# Varying an antibody Fv against HigA

The target was killer suppression protein HigA from Burkholderiales: MGLEVAFRSKELRSTCESPAKAKRELGEGAAAALRRYLADLEAAETVAELVEMGLDFENCGSKVGLIRFGLSEGRHLYCEVNHQHVPMSGEAVDWSKVSRLKVIHIGGDL

The starting binder was an antibody Fv: VH: QVQLVQSGAEVKKPGASVKVSCKAFGYTFTKYIMHWVRQAPGQGLEWVGWIKIRKGKTNYAQKFQGRVTMTRDTSISTAYMELSRLRSDDTAVYYCARHSTKEPHEFIWGQGTMVTVSS VL: DIQMTQSPSSVSASVGDRVTIACRASESILNYLNWYQQRPGKAPQLLIYAASKLESGVPSRFSGSGSGTDFTLTINSLQPEDFATYYCQQGLLKDLTFGGGTKLEIK

Predicted complex (target, then binder):
């Protein structure tokens, strides 16, 4: 089973799964970026593999396992680790064992 | 060093099937997507699809849905592309390709396999 | 699907010439545009990624520009080894979509 992406809400799922809705809500540039990140997530088995595929993401210091992907003009796609327990290697998340993410927000800073 | 070595040229009649292999060297085979791209003589590059090696998930270009099957055998680090119900316009060089470990935006390409479909 | 349109389909030029090749995407691909060079009988080789960044080892006579939907590859002062076919390719999605190619021939 590859990297699994869940959604906090029907609205977030709809934005991610409809290019037309994403374009209306986010504009063409951010919608294109969103499509790319979702395609990269689909192609990966774990979050660690995203780096090998050339995908950049940021760790958000506010919560262990919260990451974000830049869309445009200060907007991001926010995902959190979606395992019962966040896989850890010492004090850091073990991204090689993260195979489940949940989209929690698309927009400005949290 | 990363290398992809493909099977040899094939000559087929219309209606037959062909199965091209791509053996991987120098990297962890199961960690990467393998793409297949073809090029008809004198024509451009055409994406056929990809296979996610670990679990065998595939994504095919719409044009090839129902005629192409991509598989792999992880025990011998080999990916396969099978194209059925061949027609003359399937004549092409078929390439396997994978993202480079040094330059993730670059691909490592196999040497290509010429498939000729003629009556 | 994102469609990639390349122009011209062929160019005849001489060593020392400047050549410009255009690529248009059917919808925005931001700067995720790659340029490849393909010599006869060989697999494509990457020249430019992210619209304008030169791949390691590519001569500075190659340059790329553009973003969104309109992109350009420029070759300054053509050399004998530059006579090949050039392809643009959208790198936004994983369904590797290529332009139709531009064959650069010696005049």
């Amino acid at each position: 089973m590859g990297l699994e992406v869940a959604f906090r809400s029907k609205e977030l799922r709809s934005t991610c799964e409809s290019p037309a809705k994403a374009k209306r809500e986010l504009g063409e540039g951010a919608a294109a970026a969103l499509r790319r990140y979702l395609a990269d997530l689909e192609a990966a088995e774990t979050v660690a593999e995203l780096v090998e595929m050339g995908l950049d993401f940021e760790n958000c210091g506010s919560k262990v396992g919260l990451i974000r992907f830049g869309l445009s003009e200060g907007r991001h796609l926010y995902c959190e680790v979606n395992h019962q327990h966040v896989p850890m290697s010492g004090e850091a998340v073990d991204w090689s064992k993260v195979s489940r993410l949940k989209v929690i927000h698309i927009g400005g800073d949290l | 060093q990363v290398q992809l070595v493909q099977s040899g040229a094939e000559v087929k009649k219309p209606g037959a099937s062909v199965k091209v292999s791509c053996k991987a060297f120098g990297y962890t085979f199961t960690k990467y997507i393998m793409h297949w791209v073809r090029q008809a003589p004198g024509q451009g590059l055409e994406w056929v699809g990809w296979i996610k090696i670990r679990k065998g998930k595939t994504n095919y270009a719409q044009k090839f849905q129902g005629r192409v099957t991509m598989t792999r055998d992880t025990s011998i680090s080999t990916a396969y592309m099978e194209l059925s119900r061949l027609r003359s316009d399937d004549t092409a060089v078929y390439y396997c390709a994978r993202h480079s470990t040094k330059e993730p935006h670059e691909f490592i390409w196999g040497q290509g396999t010429m498939v000729t479909v003629s009556s | 699907d994102i469609q990639m349109t390349q122009s011209p389909s062929s160019v005849s030029a001489s060593v020392g010439d400047r050549v410009t090749i255009a690529c248009r995407a059917s919808e925005s691909i931001l700067n995720y545009l790659n340029w490849y060079q393909q010599r006869p009988g060989k697999a494509p080789q990457l020249l430019i990624y992210a619209a304008s960044k030169l791949e390691s080892g590519v001569p500075s006579r190659f340059s790329g520009s553009g973003s969104g939907t309109d992109f350009t590859l420029t070759i300054n002062s053509l050399q004998p080894e530059d006579f090949a076919t050039y392809y643009c390719q959208q790198g936004l999605l994983k369904d590797l979509t290529f332009g139709g190619g531009t064959k650069l021939e010696i005049k």

The site was mostly helical. VL faced target Glu28 through Ala43, including Arg35 and Arg36, while VH faced an acidic patch (Glu42, Glu45, Glu49 and Glu52) alongside nonpolar Ala43 and Met53. Numbering is sequential along each chain, and binder residues are labelled VH or VL.

All structures and binding outcomes were estimated computationally, and none was measured. Each design was compared with the parent sequence, meaning the best one so far.

## 1. VL K94Y

VL Lys94, in CDR-L3, lay against target Asp40 and Ala43, forming a salt bridge with Asp40. The K94Y mutation was predicted to boost affinity and was carried forward. Tyrosine hydrogen-bonded to target Arg36 and Asp40 and covered Ala39, Asp40 and Ala43. A ring suited to small alanines, tipped with a hydroxyl, probably outweighed the lost salt bridge, although several VH contacts also shifted.

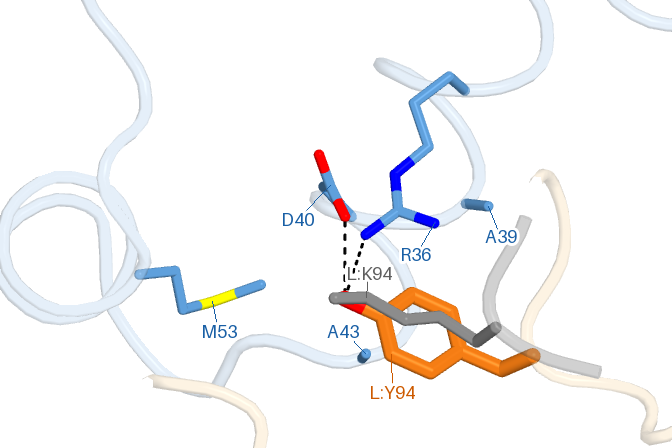
VL K94Y, with the old side chain gray, the new one orange, and target Arg36, Ala39, Asp40, Ala43 and Met53 blue. Here and below, any dashes link polar atoms that lie close in one sampled model; a bond that most other predictions lack is treated as absent in the text.

## 2. VL Y32P

VL Tyr32, in CDR-L1, rested against target Arg36. With Y32P, binding was expected to fall far below that of the parent sequence. The complex could not be modelled reliably, leaving its contacts unknown. Proline may have distorted the loop as well as removing the ring.

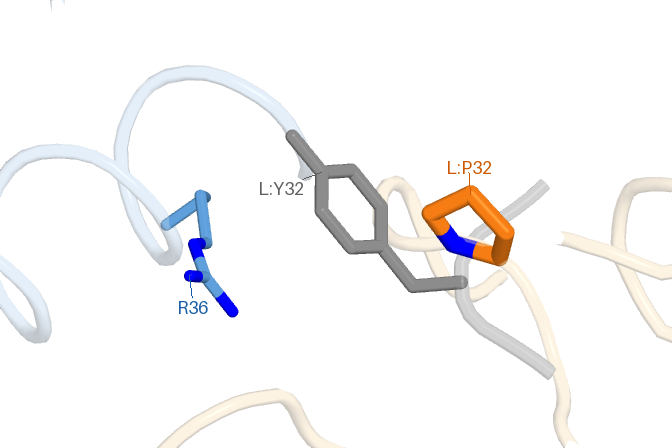
VL Y32P laid onto the parent's pose, beside target Arg36.

## 3. VL Y32L

The same tyrosine beside target Arg36 next became leucine. Y32L pushed predicted binding essentially nowhere, so tyrosine stayed. Leucine only grazed Arg36, suggesting that a sizeable hydrophobic side chain sufficed without close aromatic packing.

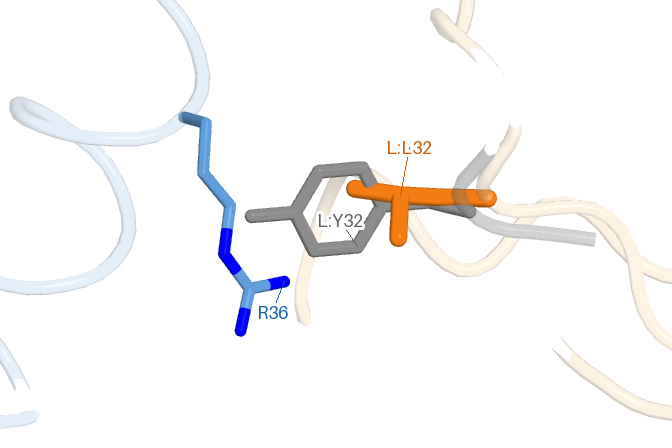
VL Y32L beside target Arg36.

## 4. VL Y32D

This mutation replaced the VL Tyr32 ring against target Arg36 with a short acid. The prediction for Y32D was that binding went sharply down. No dependable pose emerged. Pairing with arginine might seem attractive, but aspartate may have been too short, or too costly to pull from water.

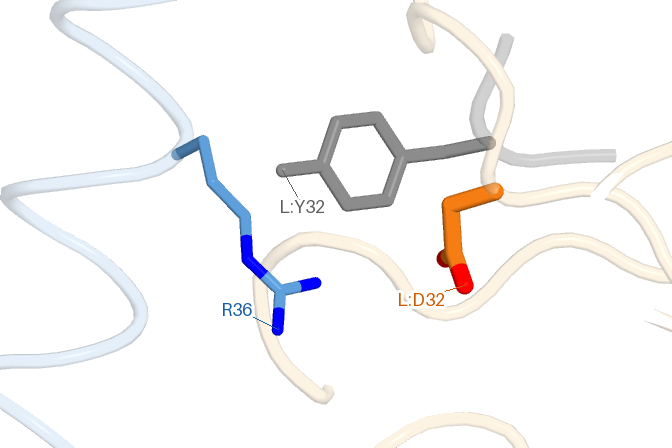
VL Y32D laid onto the parent's pose, beside target Arg36.

## 5. VH K55L

In the parent sequence, VH Lys55 of CDR-H2 touched Glu45 in a target loop. The K55L mutant looked like an improvement in predicted binding and was kept. Leucine preserved that packing, and its backbone added a hydrogen bond to Glu45. The nonpolar side chain may have helped the main chain settle against the target.

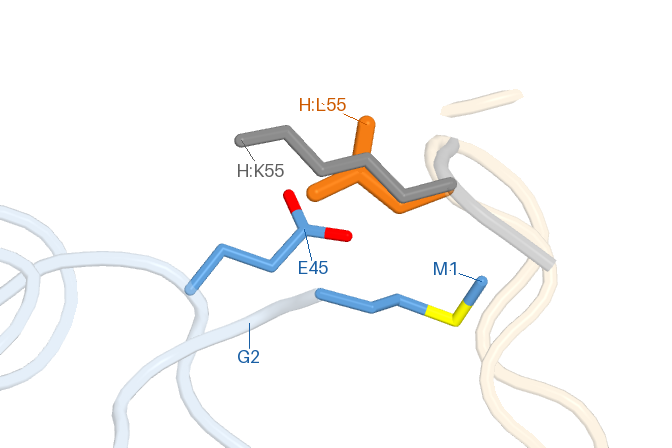
VH K55L with target Met1, Gly2 and Glu45.

## 6. VH G56L

Neighbouring VH Gly56 had no consistent contact with the target. The G56L mutation was predicted to compromise affinity and was dropped. Leucine found no lasting partner either, while VH Lys102 gained contact with target Glu52. The contacts did not explain the loss; perhaps the loop needed glycine's backbone freedom.

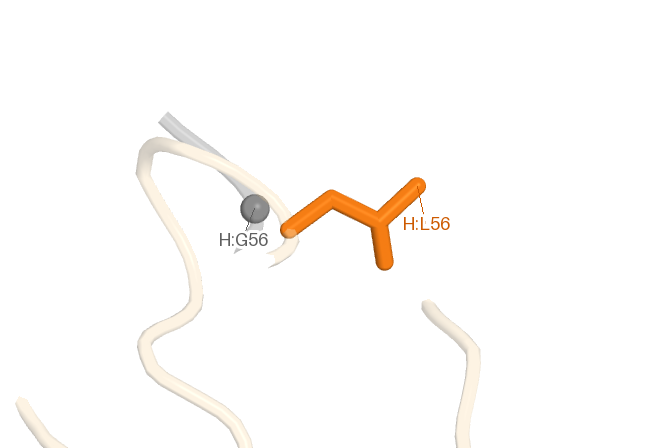
VH G56L, with no target residue near enough to draw.

## 7. VH L55D

VH Leu55 held target Glu45 through packing and a backbone hydrogen bond. Once L55D was introduced, binding was expected to decrease relative to the parent sequence. Aspartate still touched Glu45 but lost the hydrogen bond and brought two negative charges together. Both effects probably hurt, despite added VH contacts with target Ala43 and Met53.

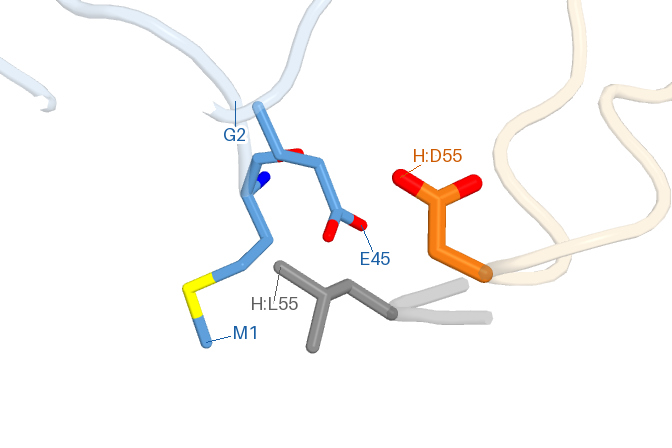
VH L55D with target Met1, Gly2 and Glu45.

## 8. VH L55R

VH Leu55, still against target Glu45, was next exchanged for a positive residue. L55R pushed computed binding downward, so leucine remained. Arginine packed against Glu45 and formed a salt bridge, but lacked the backbone hydrogen bond. Of the four residues tried here, only leucine made that bond, which apparently mattered more than complementary charge.

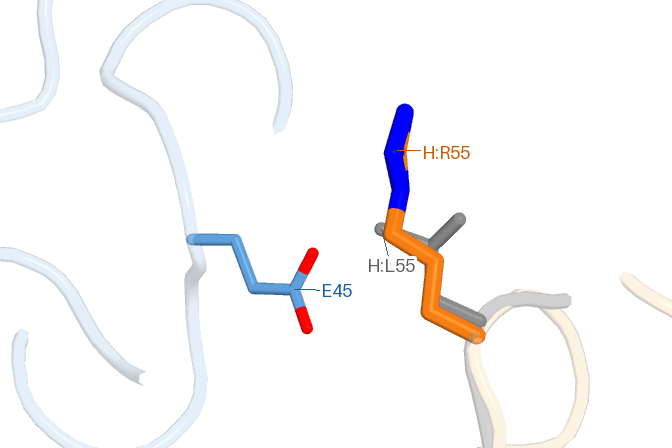
VH L55R beside target Glu45, with the parent laid onto the new pose.

## 9. VH K52V

VH Lys52, in CDR-H2, hydrogen-bonded to the backbone of target Ala43, leaned on Glu45 and formed a salt bridge with Glu49. For K52V, the computed call was weaker binding. Valine touched only Ala43, and VL Tyr94 lost its packing against target Asp40. VH Arg54 picked up a bridge to Glu49, but this seemingly could not replace lysine's reach and charged tip.

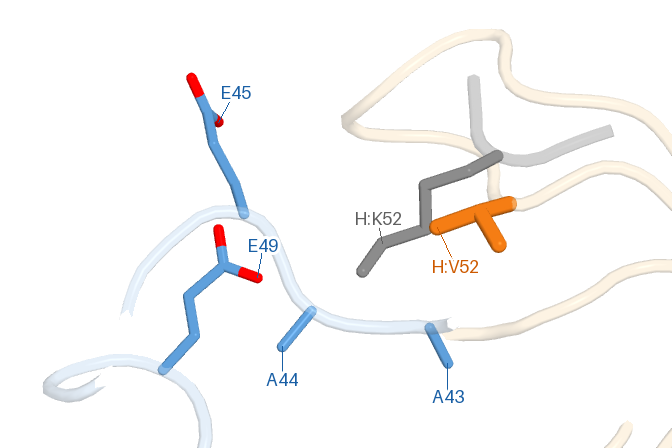
VH K52V with target Ala43, Ala44, Glu45 and Glu49.

## 10. VH K52F

An aromatic ring now replaced the lysine linking target Ala43, Glu45 and Glu49. The K52F mutant looked like a large step backward in modelled binding. Phenylalanine met target Met53 instead, and VL Ile2 lost contact with target Arg35. One hydrophobic contact was probably poor compensation for lysine's polar interactions.

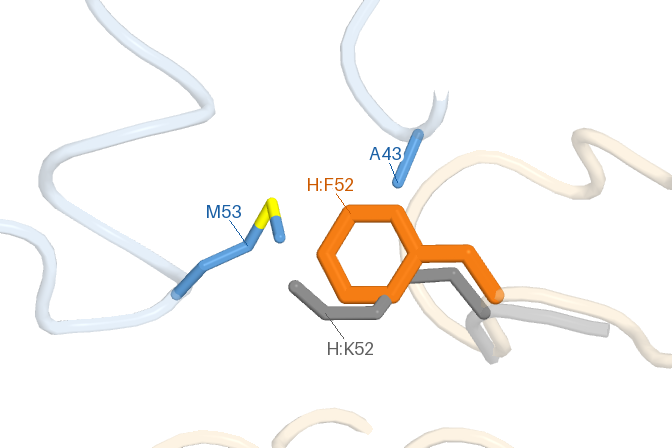
VH K52F with target Ala43 and Met53, the parent laid onto the new pose.

## 11. VH T101L

VH Thr101, in CDR-H3, touched target Met53. The T101L mutation was predicted to raise affinity and joined the parent sequence. Leucine reached both Ala43 and Met53 of the target, while VH Lys52 gained a salt bridge to Glu45. The larger hydrophobic side chain likely filled this nonpolar patch more fully.

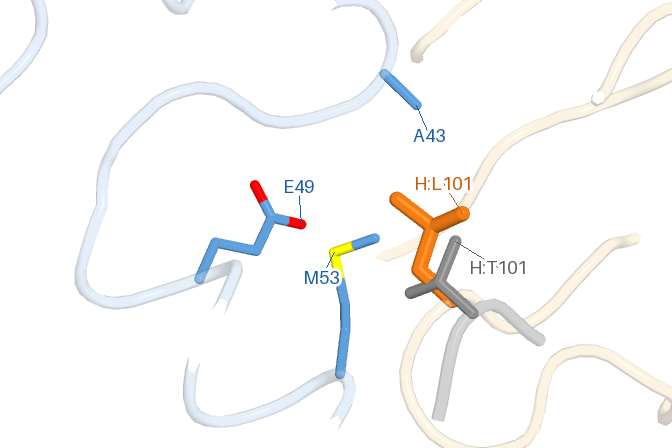
VH T101L with target Ala43, Glu49 and Met53.

## 12. VH K52W

VH Lys52 now paired with both target Glu45 and Glu49 while holding the Ala43 backbone. With K52W, binding was expected to decrease, and lysine stayed. Tryptophan spread across target Ala43, Ala44, Glu49 and Met53. Its neighbours gained some contacts, but VH Arg54 let go of Glu45 and VH Leu55 lost its hydrogen bond. Broader packing apparently could not repay the disrupted polar network.

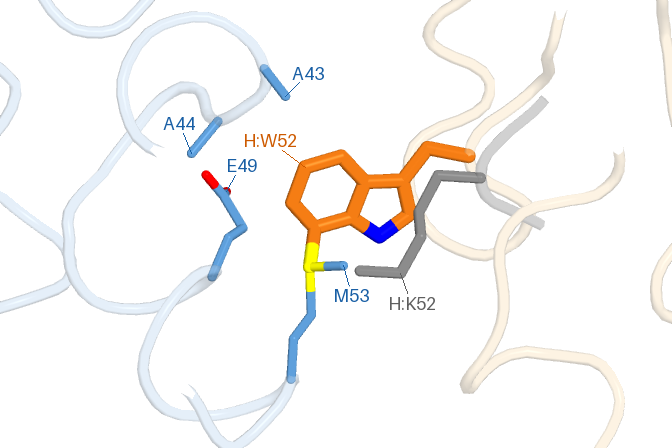
VH K52W with target Ala43, Ala44, Glu49 and Met53, the parent laid onto the new pose.

## 13. VL Y32W

This design enlarged the VL Tyr32 ring beside target Arg36. Y32W left predicted binding basically level and was not adopted. Tryptophan kept the Arg36 contact, while VH Leu101 slipped off target Ala43. Like Y32L, this suggested tolerance for different bulky, uncharged side chains.

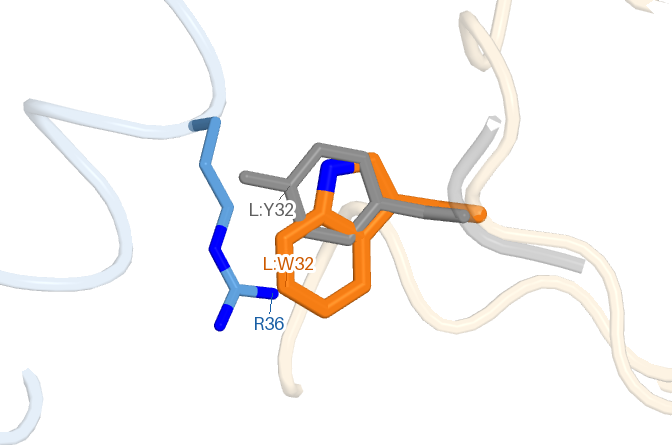
VL Y32W beside target Arg36.

## 14. VL L93Y

VL Leu93, in CDR-L3, lay along target Arg35. The call for L93Y was a steep drop in predicted binding, so leucine was retained. No trustworthy pose was available to explain why, though the longer, rigid tyrosine may not have fitted against the helix.

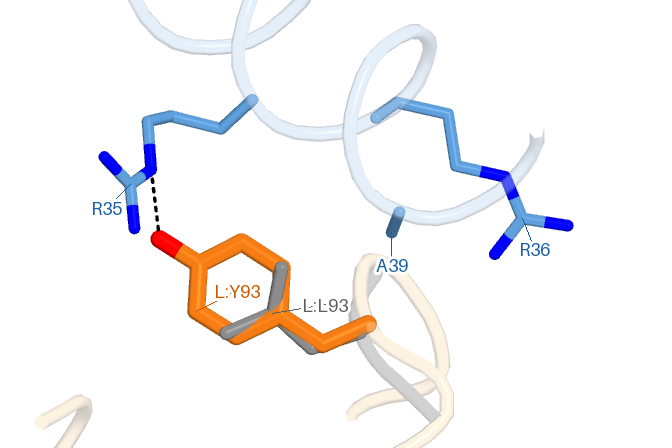
VL L93Y with target Arg35, Arg36 and Ala39.

## 15. VH R54H

VH Arg54, in CDR-H2, met target Glu45 through packing and a salt bridge. The R54H mutant looked like a gain in computed binding and was kept. Histidine stayed against Glu45 and hydrogen-bonded to it. VH Lys52 lost its Glu45 bridge, and VH Lys102 gained packing against target Glu52. A compact hydrogen-bonding ring may have suited this spot better than flexible arginine.

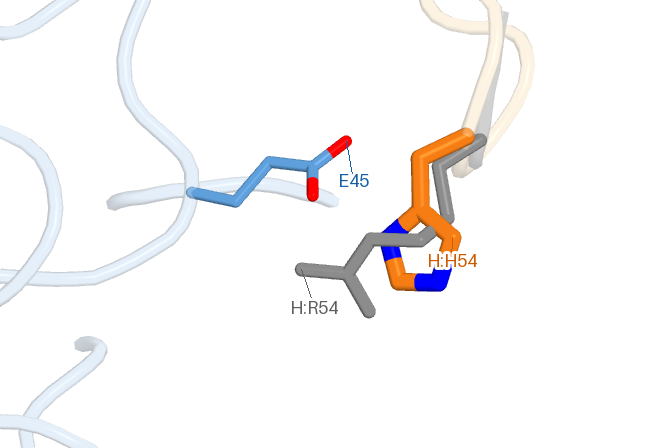
VH R54H beside target Glu45.

## What the predictions favored

The best design combined VL K94Y with VH K55L, T101L and R54H, and was predicted to bind far better than the start, with a confidently modelled interface.

Its sequence was: VH: QVQLVQSGAEVKKPGASVKVSCKAFGYTFTKYIMHWVRQAPGQGLEWVGWIKIHLGKTNYAQKFQGRVTMTRDTSISTAYMELSRLRSDDTAVYYCARHSLKEPHEFIWGQGTMVTVSS VL: DIQMTQSPSSVSASVGDRVTIACRASESILNYLNWYQQRPGKAPQLLIYAASKLESGVPSRFSGSGSGTDFTLTINSLQPEDFATYYCQQGLLYDLTFGGGTKLEIK

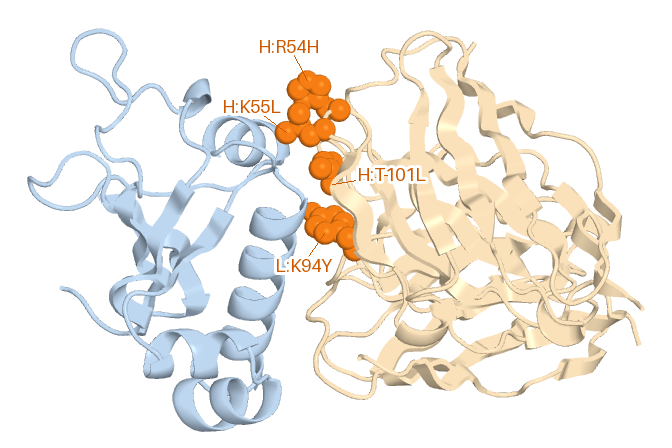
The final complex, with the target pale blue, the binder pale orange and the mutated side chains as orange spheres.

Around target Arg35 and Arg36, the predictions favored tyrosine at VL 94 for packing and hydrogen bonding, leucine at VL 93, and a bulky, uncharged residue at VL 32. VL Glu27 paired with Arg35 and the backbones of VL Gly91 and Leu92 held Arg36, though these positions were never varied.

At the acidic patch, they favored lysine at VH 52 to reach target Glu49 and the Ala43 backbone, with histidine at VH 54 and leucine at VH 55 against Glu45. Leucine at VH 101 suited the target's nonpolar Ala43 and Met53.

They argued against proline or aspartate at VL 32, tyrosine at VL 93, hydrophobic replacements at VH 52, either charge at VH 55, and leucine in place of VH Gly56. In these models, a target charge did not always call for its opposite: packing combined with hydrogen bonding often served better.